Side-chain requirements of a minibinder against a ChrR-like cupin

The starting design is a helical minibinder of 81 residues that rests its second and third helices against a surface, made mostly of loops, on a bacterial ChrR-like cupin domain-containing protein. All structures and effects described here are computed predictions, untested by experiment.

Target sequence: MSRNLWRNPMTLAKRAFLIVIHIAWTMSTALGADTLSITKSDDIQWREYSGLPGVKMAVISGNPQEPRMYTIRVLFPPGVMSRPHWHPETRYVTVLKGTWWAGTGEKFDPNNTIPVPAGSFVEHPSHMVHYDGAKDEEVIVQISGIGPSATIFVNPADDPKNR

Starting binder sequence: MEELERRLRRAEDLALEIGKESGFEEHARSIVEAFLERADSPEYIRYAIPILKQFAKDQAELLGVEPLTDEEYEAALEKPP

On binder helix 2, F24 lies against target P67, H27 and S30 form hydrogen bonds, A34 and F35 cover target W86, and R38 pairs with target E106. On helix 3, Y44, Y47 and I51 meet the target stretch from I152 to N162, while F55 reaches target P148 and L62 target E66. Below, residues belong to the binder unless assigned to the target. Each design is compared with the baseline, the best design up to that point.

After K57D/L62W, the binder is predicted to bind more tightly. Both positions lie in helix 3, and position 57 has no persistent contact as lysine or aspartate. Whereas leucine 62 meets only target E66, tryptophan spans target E66, P67 and R68. The pose shifts, bringing H27 against target E89. The broad indole plausibly covers this loop better, although its effect is not isolated. Both edits enter the baseline.

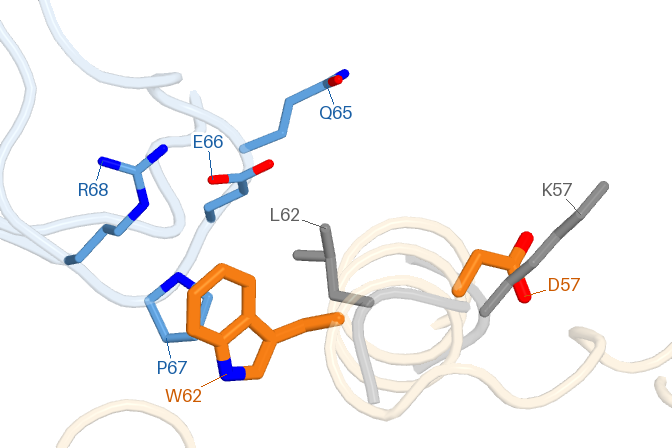
L62W and K57D are shown with target Q65, E66, P67 and R68, with old side chains gray, new ones orange and target residues blue. Throughout, dashed lines are the polar contacts of just the one model drawn; the text counts only contacts that most of the models share.

F24L/E43T is predicted to leave the binder far less sticky toward the target. In the baseline, F24 rests on target P67 and E43, in helix 3, on target P156. Both replacements are smaller and might cover these prolines less well, but the variant cannot be placed reliably and neither edit can be singled out. The pair is dropped.

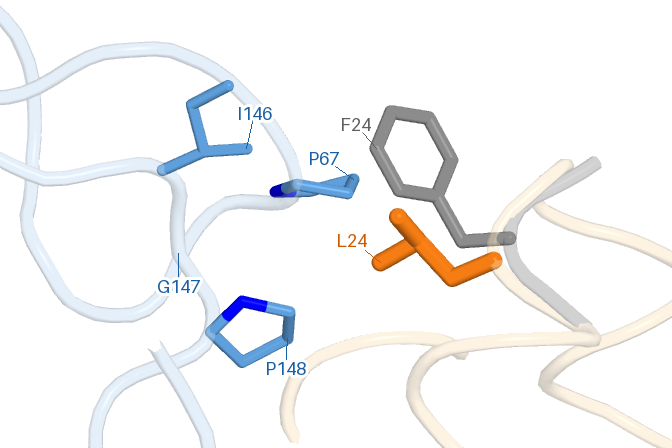
F24L is overlaid on the earlier pose beside target P67, I146, G147 and P148.

The Y47H/F55S variant looks, in the model, like a far worse binder than the baseline. Y47 touches target I152, P156, D159 and N162, and hydrogen bonds to target D159 and the backbone of target F153, while F55 covers target P148. Histidine lacks the reach of tyrosine, and serine offers little nonpolar surface. Either might explain why no dependable pose emerges, and the baseline stands.

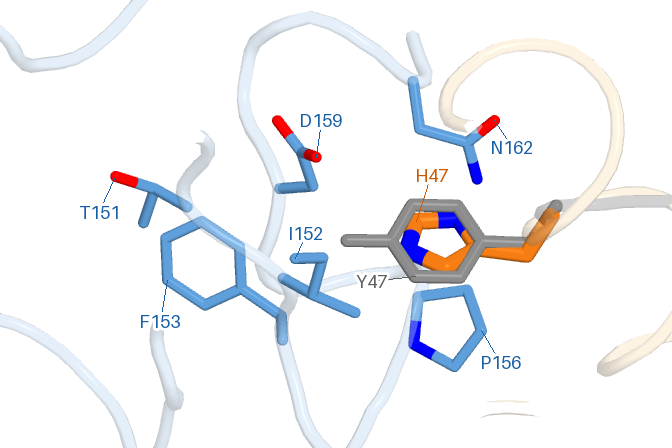
Y47H is overlaid on the earlier pose among target I152, F153, P156, D159 and N162.

In the S30E/I51A variant, the computed association with the target is much weaker. S30 ordinarily hydrogen bonds to target H127 and the backbone of target P88, and I51 lies against target I152. Glutamate may crowd a close polar contact while alanine shrinks a hydrophobic one, though there is no trustworthy pose to confirm this. Neither is kept.

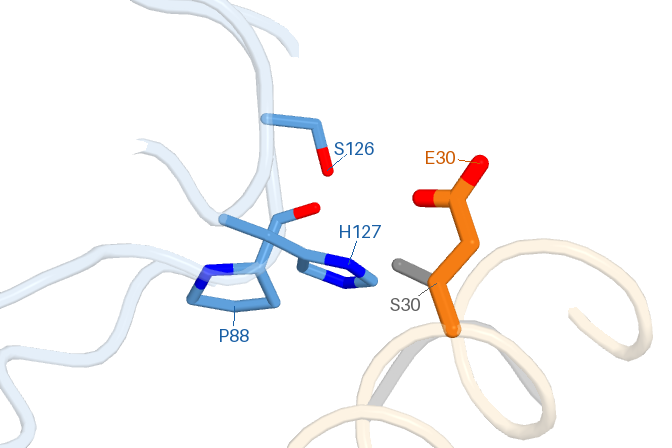
S30E is overlaid on the earlier pose near target P88, S126 and H127.

For F35V/Y47I, predicted affinity declines steeply. F35 bridges target W86 and I152, and Y47 supplies both ring surface and hydrogen bonds. Short, branched side chains probably cannot span the same distances, and isoleucine has no hydroxyl. The variant's placement is uncertain, and the baseline is unchanged.

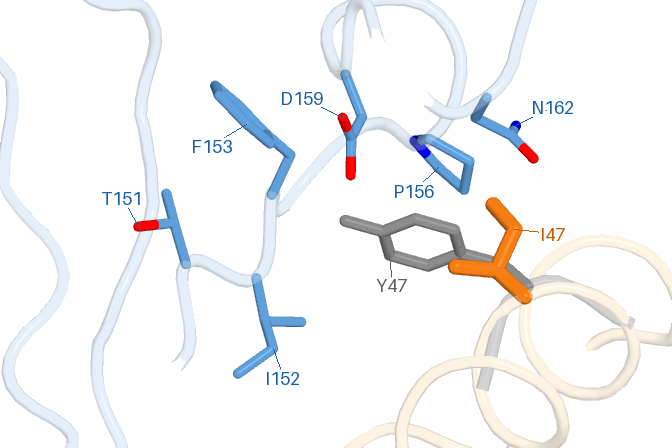
Y47I is overlaid on the earlier pose among target I152, F153, P156, D159 and N162.

F24L/Q59R is predicted to improve binding. Leucine 24 keeps target P67 and adds target P148. In helix 3, glutamine 59 only grazes these prolines, whereas the longer arginine lies against target P148 and hydrogen bonds to the backbone of target Q65. As the binder shifts, H27 trades target E89 and G147 for P88, and F55 largely withdraws from target P148. Leucine is thus acceptable at 24 in this setting, suggesting that the earlier loss involves E43T or that R59 compensates. Both edits are carried forward.

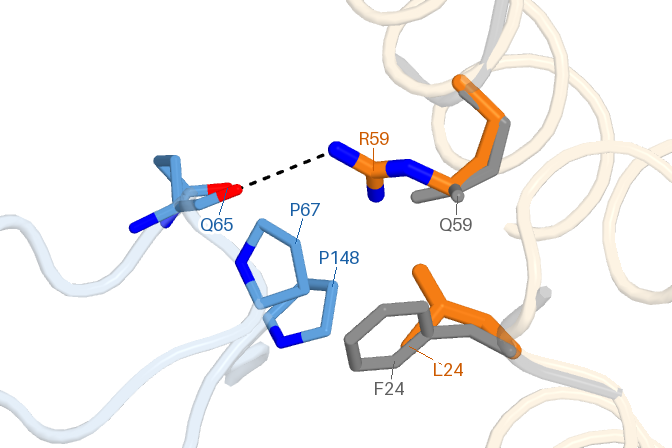
F24L and Q59R are shown with target Q65, P67 and P148, with the old binder overlaid on the new pose.

After A34L/L63I, the binder is expected to bind more loosely. Leucine 34 retains target W86 and H127 and adds target P88 and I152, while position 63 in helix 3 has no lasting contact either way. The pose moves and R38 gains target W86, but F35 loses that residue and Y47 no longer lies against target F153. Extra bulk may therefore displace better contacts than it creates. The edits are discarded.

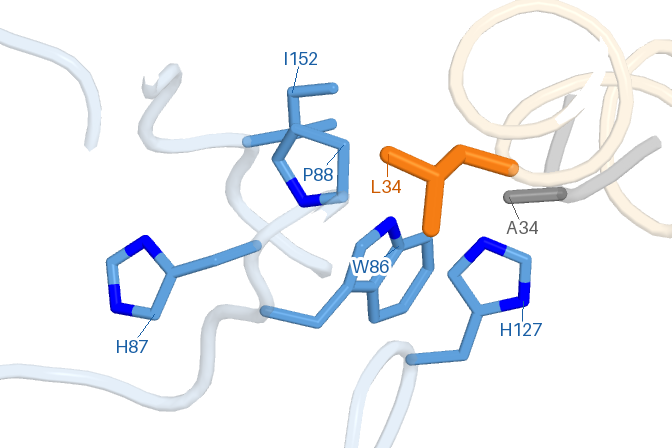
A34L is shown with target W86, H87, P88, H127 and I152.

A48Y/A56S, in helix 3, makes the modelled binder stickier toward the target. Tyrosine 48 only brushes target I152, where alanine has no steady contact, and serine 56 gives up a marginal touch on target W6. In the shifted pose, E17 of helix 1 hydrogen bonds to target S2. However, target H127 loses its contacts with A34 and the S30 backbone, and Y47 leaves target I152. These exchanges do not clearly explain the gain. Both edits join the baseline.

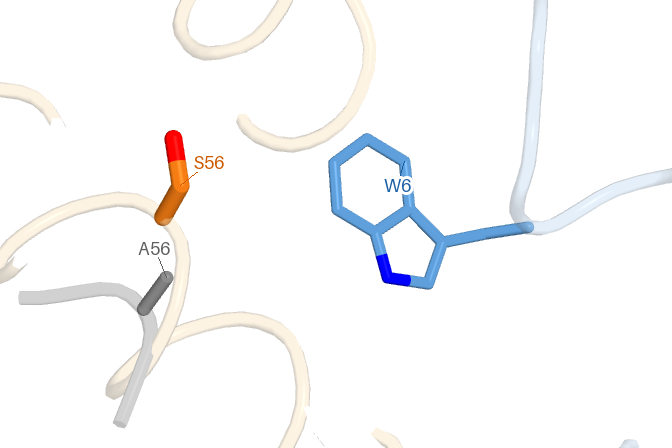
A56S is shown with target W6.

The E43K/F55Y variant looks like a worse binder than the baseline in the prediction. Lysine 43 meets target P156 as glutamate does, and tyrosine 55 loses only a faint contact with target P148. The charge reversal or the added hydroxyl could be unfavorable, but the contacts leave the cause open. Neither edit is retained.

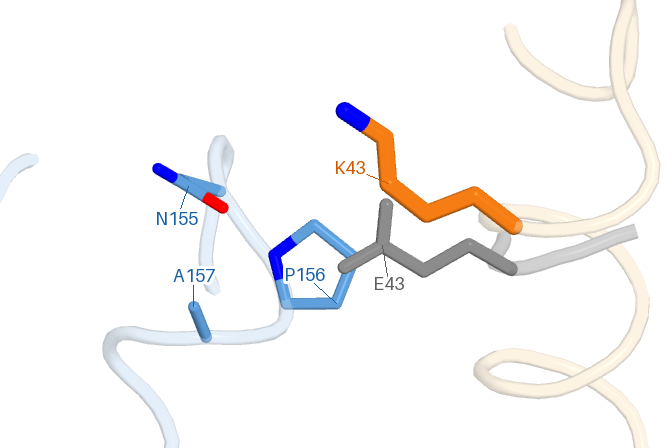
E43K is shown with target N155, P156 and A157.

In the F35I/E43K variant, the predicted hold on the target is much weaker. Position 43 again keeps target P156, but isoleucine 35 loses target I152 and scarcely reaches target W86. The E17 and R59 hydrogen bonds to target S2 and Q65 disappear, as does the W62 contact with target E66, despite gains at A34, Y44 and Y47. The milder decline with E43K/F55Y suggests that losing the ring at 35 is costly. The baseline stays.

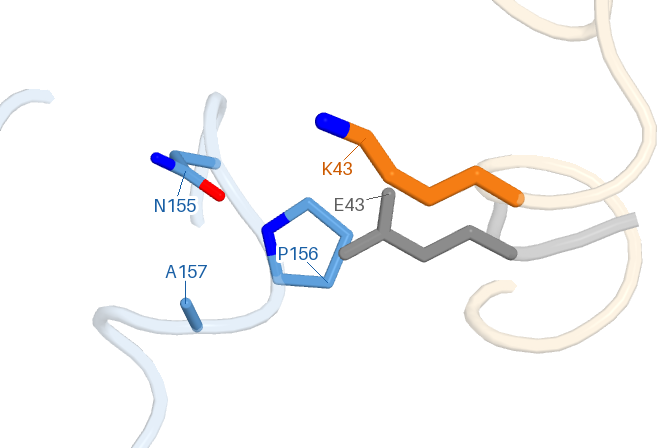
E43K is shown beside target N155, P156 and A157.

For S30E/Q54D, computed affinity falls far below the baseline. Glutamate 30 touches target H127 without making serine's hydrogen bond, and position 54 in helix 3 has no stable contact before or after. E21 gains a salt bridge to target R15, but E17 loses its bond to target S2 and W62 leaves target E66. A poor fit of the long, charged side chain at 30 is the simplest inference. The pair is set aside.

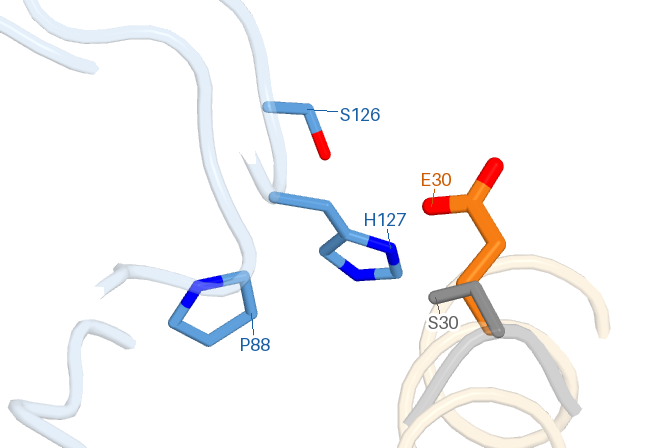
S30E is shown with target P88, S126 and H127.

S30E/I51V is expected to impair binding severely. The edits replace the serine bonded to target H127 and trim the isoleucine against target I152. Although valine is a gentler change than alanine, the binder again has no reliable pose. Suspicion falls further on the recurring S30E, and neither edit is kept.

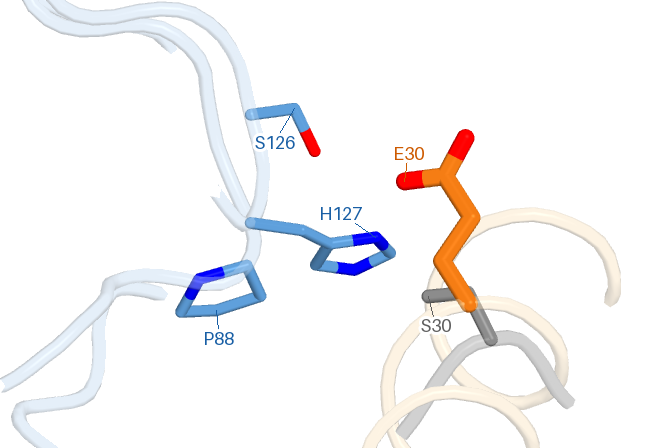
S30E is overlaid on the earlier pose beside target P88, S126 and H127.

After E21Y/Y44V, the binder is predicted to bind about as before. Tyrosine 21 in helix 1 forfeits a salt bridge with target R7, and the E17 bond to target S2 also goes. Valine 44 maintains tyrosine's contact with target P156. These polar contacts and the ring at 44 may be dispensable, unless opposing effects cancel. The baseline is retained.

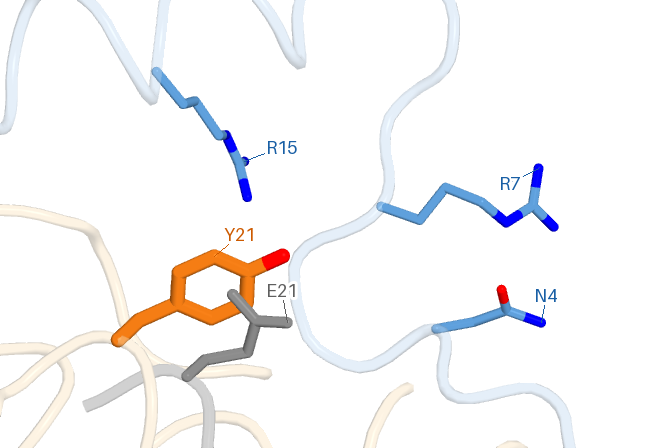
E21Y is shown with target N4, R7 and R15.

R38I/L68Y renders the modelled binder far less sticky. Isoleucine cannot reproduce the salt bridge between R38 and target E106. L68, in a binder loop, nestles against target L5 and W6, where a larger, more polar tyrosine may fit poorly. With no credible pose and both changes made together, the cause is unresolved, and both are dropped.

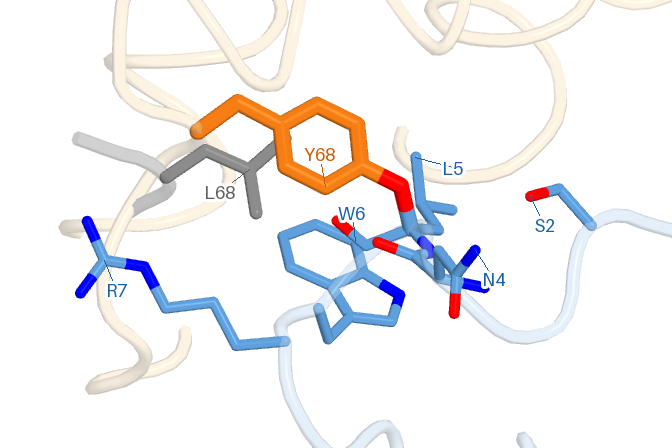
L68Y is overlaid on the earlier pose near target S2, N4, L5, W6 and R7.

The E21D/S30Y variant looks, by computation, like a far worse binder than the baseline. Aspartate shortens the reach toward target R7, and tyrosine puts a large ring where serine bonds to target H127. No dependable pose results. Because E21Y/Y44V tolerates losing the salt bridge, crowding at 30 is the likelier cause. These edits are not adopted.

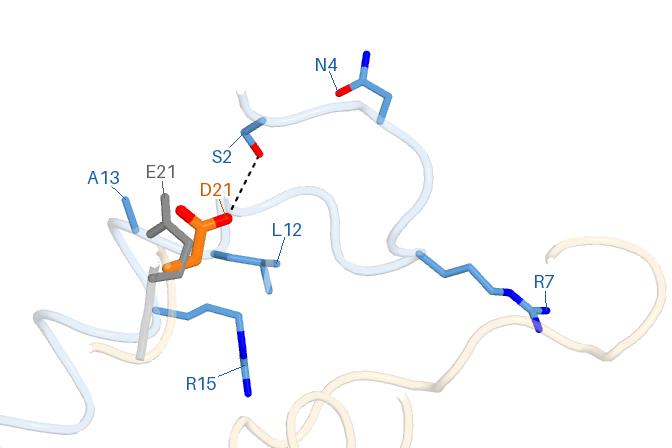
E21D is overlaid on the earlier pose near target S2, N4, R7 and R15.

The best design overall carries F24L/A48Y/A56S/K57D/Q59R/L62W. It has a confidently modelled interface and is predicted to bind far better than the starting design.

Final binder sequence: MEELERRLRRAEDLALEIGKESGLEEHARSIVEAFLERADSPEYIRYYIPILKQFSDDRAEWLGVEPLTDEEYEAALEKPP

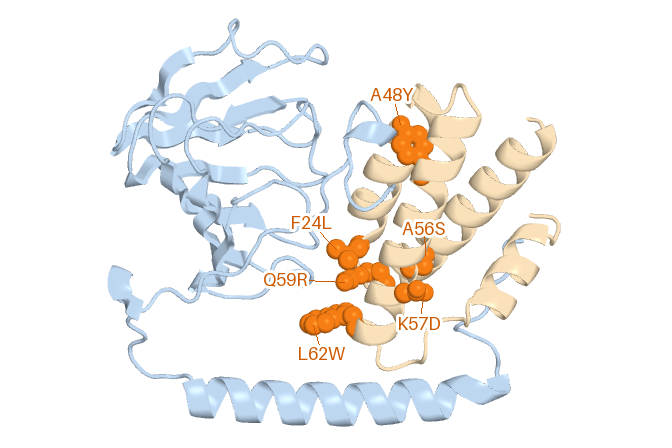
The whole final complex is shown with the target pale blue, the binder pale orange and side chains that differ from the start as orange spheres.

The predictions favor an interface carried by aromatic residues: phenylalanine at 35 against target W86 and I152, and tyrosine at 47 bonding to target F153 and D159, supported by isoleucine at 51. Helix 2 appears to need small side chains, serine at 30 near target H127 and alanine at 34 against target W86. Around target Q65 to R68 and P148, the favored set is leucine at 24, arginine at 59 and tryptophan at 62. Arginine at 38, opposite target E106, and leucine at 68, against target L5 and W6, seem worth preserving, whereas 21 and 44 look more permissive. Since every edit has a partner, these assignments remain inferences. On that basis, the predictions favor avoiding bulk or negative charge at 30, extra bulk at 34, and smaller replacements for the aromatic residues at 35 and 47.